# Interface swaps in an antibody Fv against a helix-turn-helix regulator

The starting design was an antibody Fv seated against helices and adjoining loops of a Bacillaceae helix-turn-helix transcriptional regulator.

Target: MQEIEFQLRGKVIRLARLMKNCRPRDFAKMASVDADYLSKIEREVRSMSRLNEIRLLRALRELGVTDAQLAALQIIVEHDEGKFDE

Starting design: VH: QVQLQQSGPRLVRPSQTLSLTCAISGDSINSDDAFWSWIRQSPSRGLEWLGRTFFSDDQYNDYAVSVKSRITVNPDTSRNQFTLQLNSVTPEDTALYYCARELIRLTTFFSTYLDYWGQGTLVTVSS VL: QSALTQPASVSGSPGQSITISCTGTSSDIGGSNAVNWYQQHPDKAPKVLLYEVSKRASGVSSRFSGSKSGNTASLTISGLQAEDQADYHCSSDYGFRVNVFGGGTKLTVL

Structure prediction before any mutation:
């Protein structure tokens, strides 16, 4: 069975932030990104630069989000969108 | 095909600045897929990751807490190389210094690993 | 001191399997999939064997495998060969800001 690898999704970032009960404004400050930009990323209406992806993942790590938790959230998002039909 | 060639002095006196250079061939210092890192190795501490730089549209650096107050890593895009400066050295900074490419993996999570290493430079800090 | 604990030495005979452990905390190995293994022969730079716990780098034999459970990662070498005699180093991400290494394990092939 081939390994399943996912690209980081804005929906996953939002769910991870909400799981840690963190307000968008506070999270944007932790990640050193603009709050309006964060809103667009989480809604997936703007793409992330490589550097901003790193900033957001670091902020999630500072909130205590583990890699296992991110992977689990990614699977939930993909399943909710019907990408696992088997 | 990526090669990292190190240069710099091998003897530095205490309290002075250790400076090393790493020249890159087969890749670019401003790659979006890599950090450029310094690691050292000594018998007493083994391998010790010191810091890294990422340079794309802006510079982004990380440093180990143990050296954060004394270390600077800078890219030089015109020469396709990066440098280590470690200030106020003591004999405890005597080590074999390596530069390395720290390849970035962005999937569901962020991870890196050191896939190409320089040849190593033994730096002695002594009076 | 390194943040990750490895045994100082391990030995095995040709054809045997051996396992090298690397123990950290929930702040590194326990919380991160950025766990790597490097092989280092005498007078040479380290060479990556495994990344992301269990993925083999290009050209690395399937005799090398990796896993983790809780705060401990493991490197297993099956079908031990003379050229496997080397130092082995584990590393892990810590807070996405730094990397930490284990103290290293010297493997002797008897």
């Amino acid at each position: 069975m081939q390994e399943i690898e996912f690209q980081l999704r804005g929906k996953v970032i939002r769910l991870a932030r909400l799981m840690k009960n963190c307000r968008p404004r506070d999270f944007a400050k932790m990640a050193s990104v603009d709050a309006d930009y964060l809103s667009k990323i989480e809604r997936e209406v703007r793409s992330m630069s490589r550097l901003n992806e790193i900033r957001l993942l670091r902020a999630l790590r500072e909130l205590g989000v583990t890699d296992a938790q991110l992977a689990a959230l990614q699977i939930i998002v993909e399943h909710d969108e019907g990408k696992f039909d088997e | 095909q990526v090669q990292l060639q190190q240069s710099g002095p091998r003897l530095v006196r205490p309290s002075q600045t250790l400076s090393l250079t790493c020249a890159i061939s087969g890749d670019s210092i401003n790659s979006d897929d890599a950090f450029w890192s310094w690691i050292r190795q000594s018998p007493s501490r083994g391998l010790e990751w010191l810091g890294r730089t990422f340079f794309s549209d802006d510079q982004y650096n990380d440093y180990a807490v143990s050296v954060k107050s004394r270390i600077t890593v800078n890219p030089d895009t015109s020469r396709n190389q990066f440098t280590l400066q470690l200030n106020s050295v003591t004999p405890e900074d005597t080590a074999l210094y390596y530069c390395a490419r720290e390849l970035i993996r962005l999937t569901t999570f962020f991870s890196t690993y050191l896939d190409y290493w320089g040849q190593g430079t033994l730096v002695t800090v002594s009076s | 001191q390194s943040a990750l604990t490895q045994p100082a030495s391990v030995s095995g005979s040709p054809g045997q399997s051996i396992t090298i452990s690397c123990t950290g905390t929930s702040s590194d190995i326990g919380g991160s999939n950025a766990v790597n293994w490097y092989q280092q022969h005498p007078d040479k730079a380290p060479k990556v064997l495994l990344y992301e716990v269990s993925k083999r780098a290009s050209g690395v034999s399937s005799r090398f495998s990796g896993s983790k459970s809780g705060n401990t990662a493991s490197l297993t070498i099956s079908g031990l060969q003379a050229e496997d005699q080397a130092d082995y180093h584990c590393s892990s991400d810590y807070g996405f800001r730094v990397n930490v290494f284990g103290g290293g394990t010297k493997l002797t092939v008897l």

All structures and outcomes were computed, and none was confirmed by experiment. Binder residues are prefixed HC (heavy chain) or LC (light chain), and unprefixed residues are the target's. Numbering is sequential along each chain.

HC F35, HC F54, HC Y60 and HC F110 covered a hydrophobic patch formed by L51, I54 and L57, flanked by the basic R50 and R58. In CDR-H3, HC T107 and HC T108 paired with the backbone of L8 and F6, respectively. The light chain reached R61, D67 and the acidic N-terminal loop. Each variant was built on, and compared with, the best design so far, termed the baseline.

## HC D33→L + LC F96→Q

The predicted binding verdict was neutral, and the baseline stood. HC L33 gave up a salt bridge to R50, while LC Q96 lost the ring's packing against L57, R58 and R61. The CDR-H3 backbone pairing also lapsed. A new backbone hydrogen bond from HC F110 to R61 hardly explained why so much loss was tolerated.

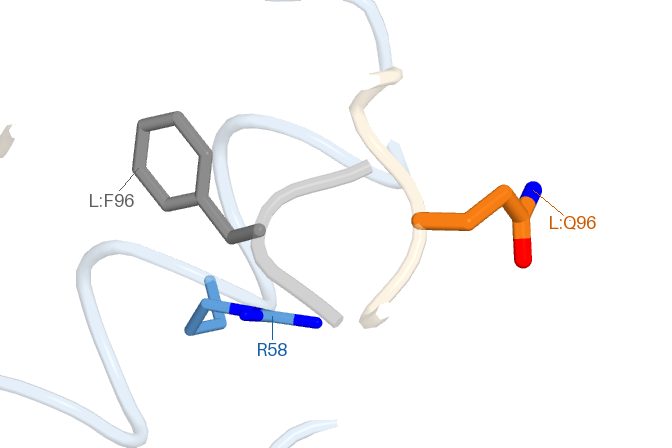
LC F96→Q near R58, with the old binder laid onto the new pose (old side chain gray, new orange, target residues blue). Only one of the repeated predictions is pictured each time, with dashes for its possible hydrogen bonds; some don't hold up in repeat predictions, and the text doesn't count them.

## HC F110→L + LC R97→S

This binder was predicted to stick better than the baseline, and both swaps were kept. HC L110 retained L57 but released I54, which HC F54 picked up. In CDR-L3, LC S97 shed both a salt bridge to E62 and a positive charge close to R58. Relief of that repulsion may have helped, although neither swap was tested alone.

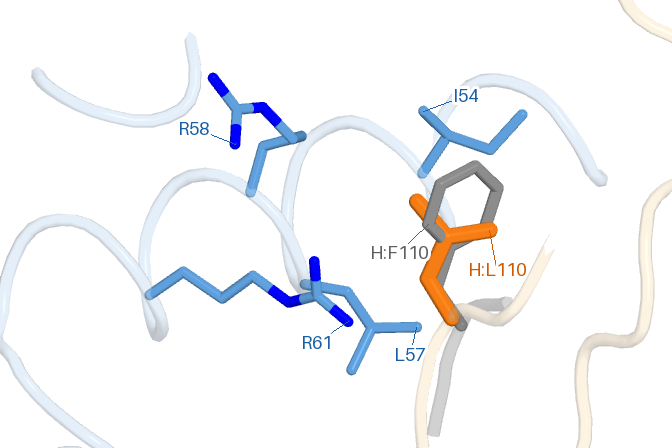
HC F110→L beside I54, L57, R58 and R61.

## HC R105→Y + LC N33→R

The variant's modelled grip was looser than before, and it was dropped. HC R105 had only grazed E5, and tyrosine found no stable partner. In CDR-L1, LC R33 kept the D67 contacts and added a salt bridge to E3. HC L106 lost its packing against E53, but the contacts gave no clear reason for the decline.

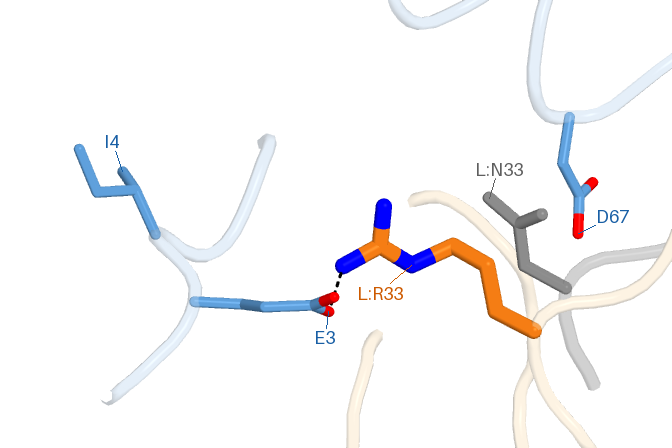
LC N33→R with E3, I4 and D67.

## HC Y60→D + LC Y94→Q

For this pair, the computed verdict was strongly unfavorable. HC Y60, in CDR-H2, had lain against L51, I54 and R55; aspartate kept only L51 of these and formed a salt bridge to R58. LC Q94 lost a marginal contact with R61. The new charge pair apparently could not replace a broad ring on the hydrophobic patch.

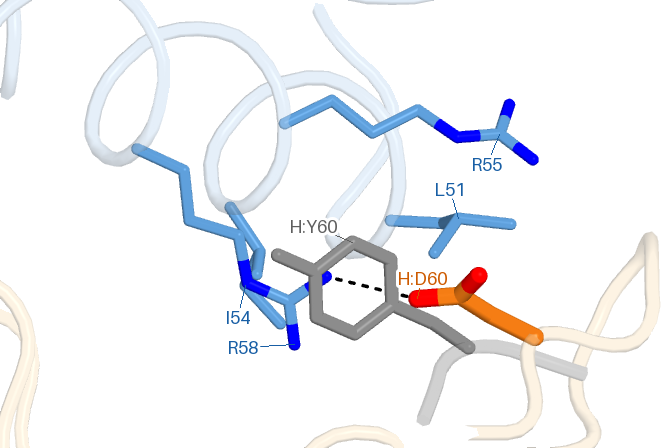
HC Y60→D beside L51, I54, R55 and R58.

## HC D58→F + LC N33→R

The binder bearing these swaps was expected to hold far worse than the baseline. HC D58 had sat at the edge of L51 and R55, and LC N33 against D67. The variant could not be placed reliably, so no new contacts could explain the loss.

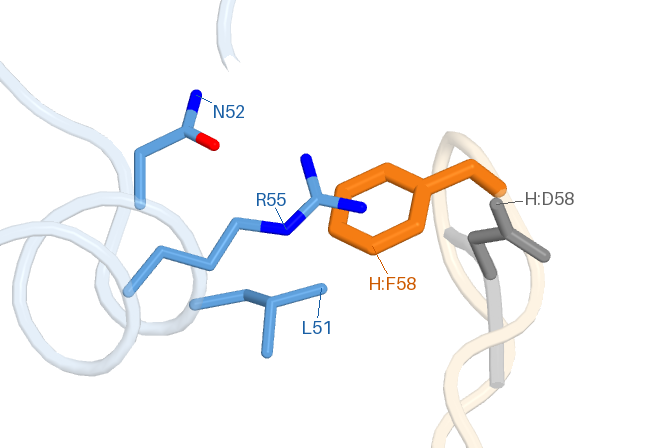
HC D58→F near L51, N52 and R55.

## HC D32→G + LC G31→E

The predicted grip loosened. In CDR-H1, HC G32 preserved the backbone hydrogen bond to R50. LC E31 packed against T66 but lost the main-chain bond that glycine had made with D67. A side chain here may have hindered the close approach of CDR-L1.

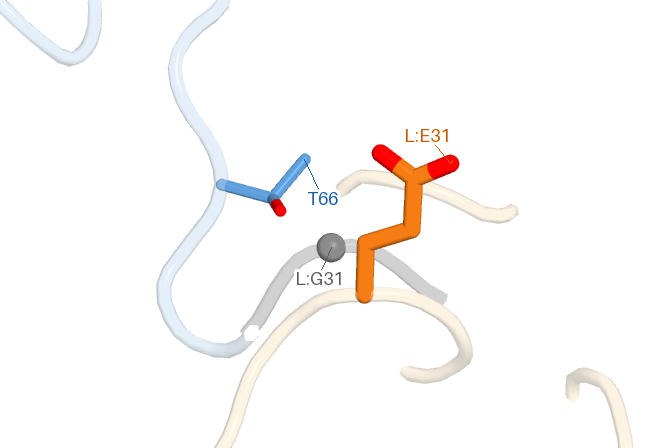
LC G31→E next to T66.

## HC R105→N + HC F109→R

The modelled verdict on these CDR-H3 swaps was unfavorable. HC N105 lost a faint contact with E5. HC F109 had rested on D67, whereas arginine paired with E53, close to the like-charged R50. HC L106 lost its packing on both R50 and E53, suggesting that the arginine had displaced it.

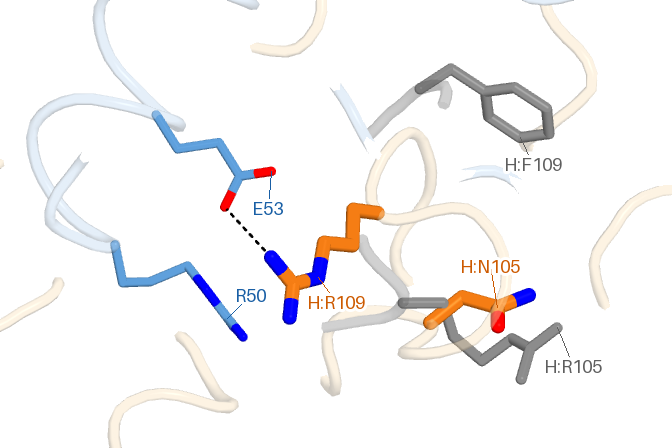
HC R105→N + HC F109→R with R50 and E53, the old binder laid onto the new pose.

## HC L110→F + LC V98→Y

This variant was predicted to bind less well than the baseline. Restoring HC F110 recovered the I54 contact, and HC Y60 regained a hydrogen bond to R58. LC V98 had brushed R58, but tyrosine made no lasting contact. The recovered contacts did not explain the decline, and either enlargement could have been responsible.

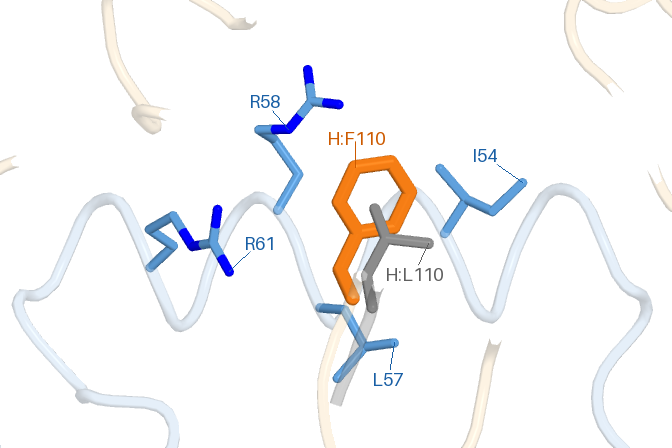
HC L110→F beside I54, L57, R58 and R61.

## LC S32→T + LC N33→Y

The computed grip was tighter than before, and this variant became the baseline. LC T32 hydrogen-bonded to D67, which serine had scarcely reached. LC Y33 kept the backbone bond and packing at D67 and extended onto A68. Together, the swaps appeared to enlarge the CDR-L1 footprint while preserving its anchor.

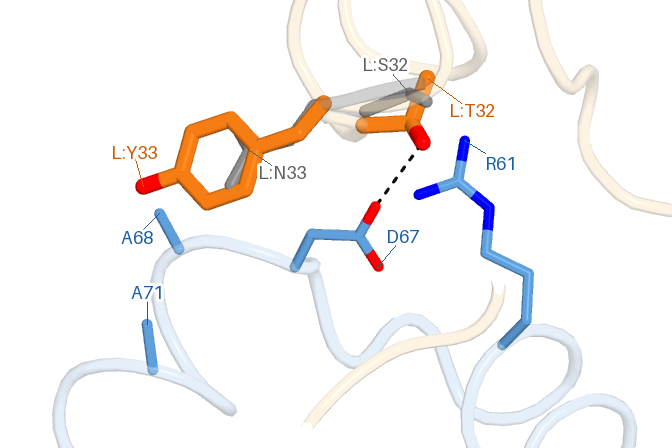
LC S32→T + LC N33→Y with R61, D67, A68 and A71.

## LC Y94→D + LC G95→R

The predicted verdict was strongly favorable, and both CDR-L3 swaps were carried forward. LC R95 retained glycine's backbone bond to R58, packed along R61, E62 and G64, and hydrogen-bonded to the backbone of E62 and L63. Arginine suits such a helix end, where exposed carbonyls can accept its hydrogen bonds. LC D94 replaced an unengaged tyrosine and lightly touched R58 and R61, perhaps adding charge complementarity. The two contributions were not separated.

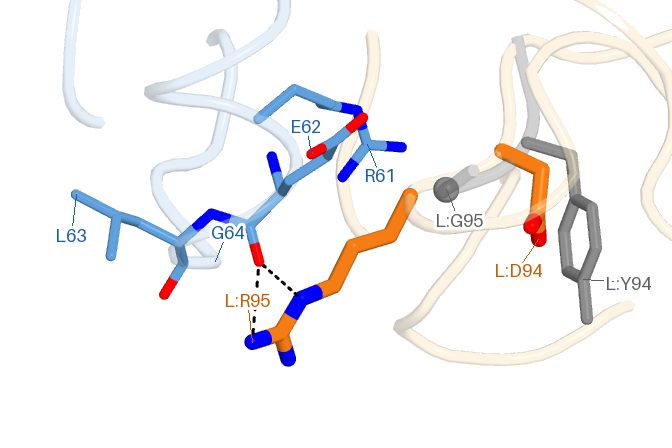
LC Y94→D + LC G95→R with R61, E62, L63 and G64.

## HC D33→Y + HC Y60→Q

This binder was expected to stick far worse than the baseline. The swaps removed the carboxylate paired with R50 and the ring covering L51, I54 and R55, and no dependable pose emerged. Because an earlier variant had tolerated losing HC D33, the missing ring was the likelier cause, though the bulk of HC Y33 could also have mattered.

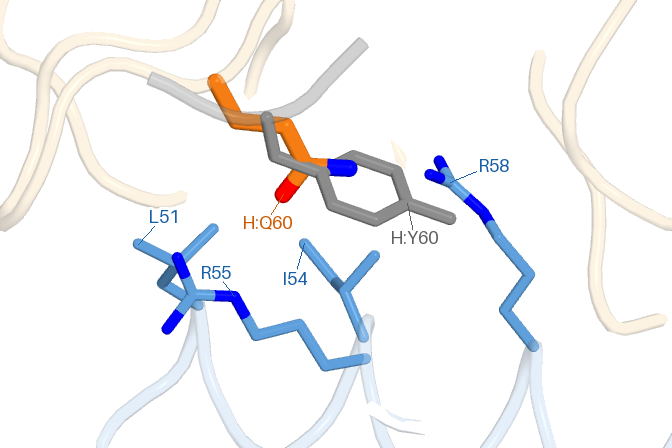
HC Y60→Q near L51, I54, R55 and R58.

## HC Y60→Q + LC K55→H

The modelled grip was far looser. Besides removing the same ring, this variant replaced the CDR-L2 lysine that had paired with E3. Its placement on the target was uncertain. Every replacement of HC Y60 had accompanied a large decline, each with a different partner swap, which implicated the tyrosine without isolating it.

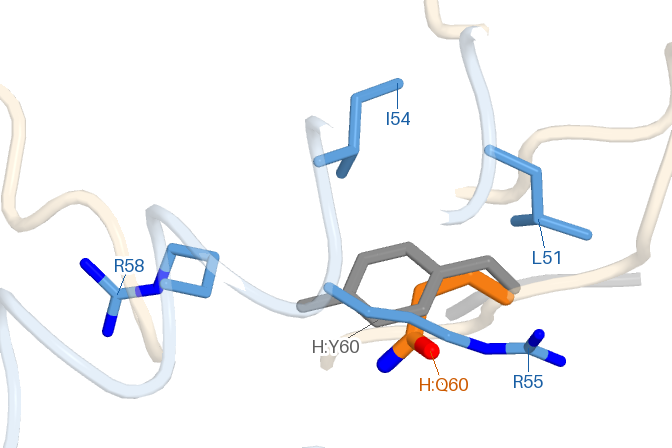
HC Y60→Q with L51, I54, R55 and R58, the variant laid onto the earlier design's pose.

## HC D32→E + HC F54→I

The computed verdict was neutral, and neither swap was kept. HC E32 preserved the backbone bond to R50 but not the packing. HC F54 had covered R50, L51 and I54, while isoleucine only skimmed the latter two. HC L110 gained contact with I54, possibly compensating.

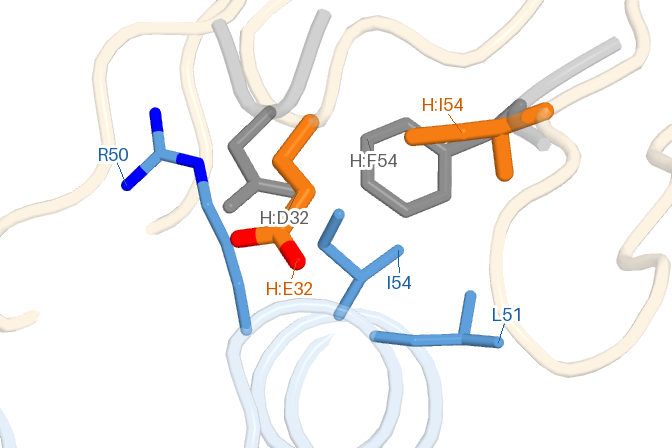
HC D32→E + HC F54→I beside R50, L51 and I54.

## HC F54→N + HC L106→R

The binder with this pair was predicted to hold far worse than the baseline. HC N54 disengaged from the hydrophobic patch. HC L106 had packed against R50, E53 and L57; arginine kept only R50, bringing like charges together. The backbone bond between HC T107 and L8 also disappeared. Lost nonpolar packing and repulsion were both plausible causes.

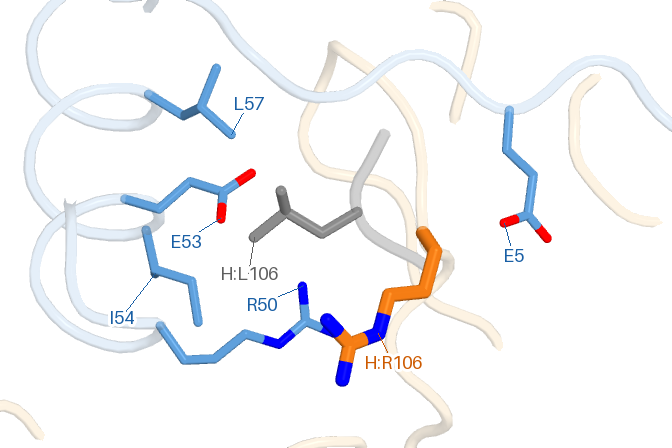
HC L106→R among E5, R50, E53, I54 and L57.

## LC D28→I + LC G31→E

The expected grip was looser than before. LC I28 lost the aspartate's slight contact with R61. LC E31 again met T66, this time with main-chain bonds to D67 and A68, but the LC T32 bond to D67 and the LC D93 salt bridge to R58 were lost. In both variants containing it, this glutamate may have disturbed hydrogen bonding around D67.

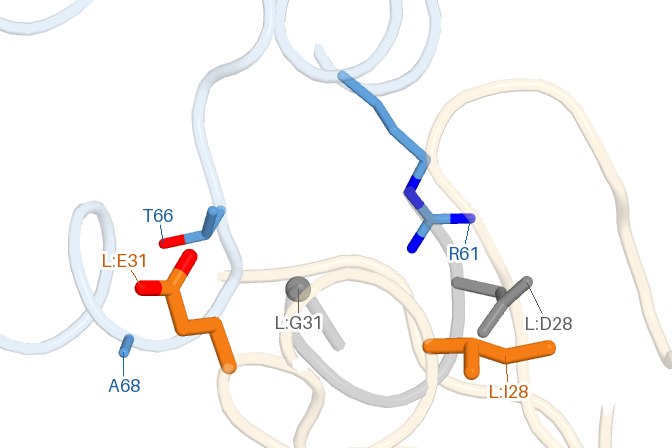
LC D28→I + LC G31→E with R61, T66 and A68.

## The resulting design and the target's preferences

The best design combined HC F110→L + LC S32→T + LC N33→Y + LC Y94→D + LC G95→R + LC R97→S. It had a confidently modelled interface and was predicted to bind far better than the start.

Final design: VH: QVQLQQSGPRLVRPSQTLSLTCAISGDSINSDDAFWSWIRQSPSRGLEWLGRTFFSDDQYNDYAVSVKSRITVNPDTSRNQFTLQLNSVTPEDTALYYCARELIRLTTFLSTYLDYWGQGTLVTVSS VL: QSALTQPASVSGSPGQSITISCTGTSSDIGGTYAVNWYQQHPDKAPKVLLYEVSKRASGVSSRFSGSKSGNTASLTISGLQAEDQADYHCSSDDRFSVNVFGGGTKLTVL

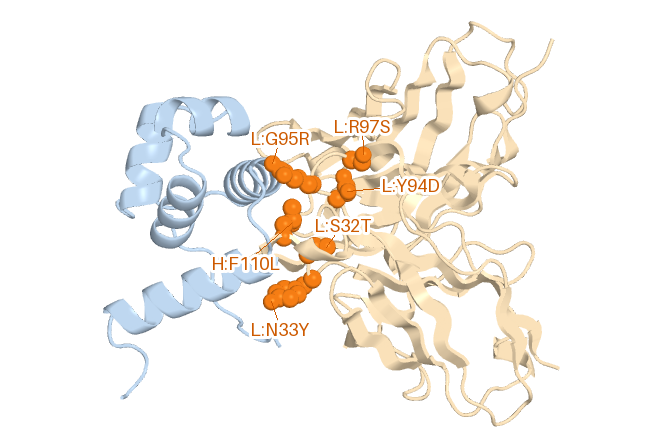
The final complex, with the target pale blue, the binder pale orange and side chains differing from the start as orange spheres.

The predictions favored nonpolar heavy-chain cover over L51, I54 and L57: a ring at HC Y60, phenylalanine or isoleucine at HC position 54, and leucines at HC positions 106 and 110. On the light chain, they favored a small LC G31 beside LC T32 and LC Y33, which bonded and packed around D67. In CDR-L3, they preferred acidic LC D93 and LC D94 near R58 and R61, with the long hydrogen-bond donor LC R95 reaching the backbone of E62 and L63.

As far as paired swaps could show, the changes to avoid were polar replacements on the hydrophobic patch, arginine in CDR-H3 beside R50, glutamate at LC position 31 and arginine at LC position 33. A new salt bridge did not ensure better predicted binding, particularly when it came at the cost of existing packing.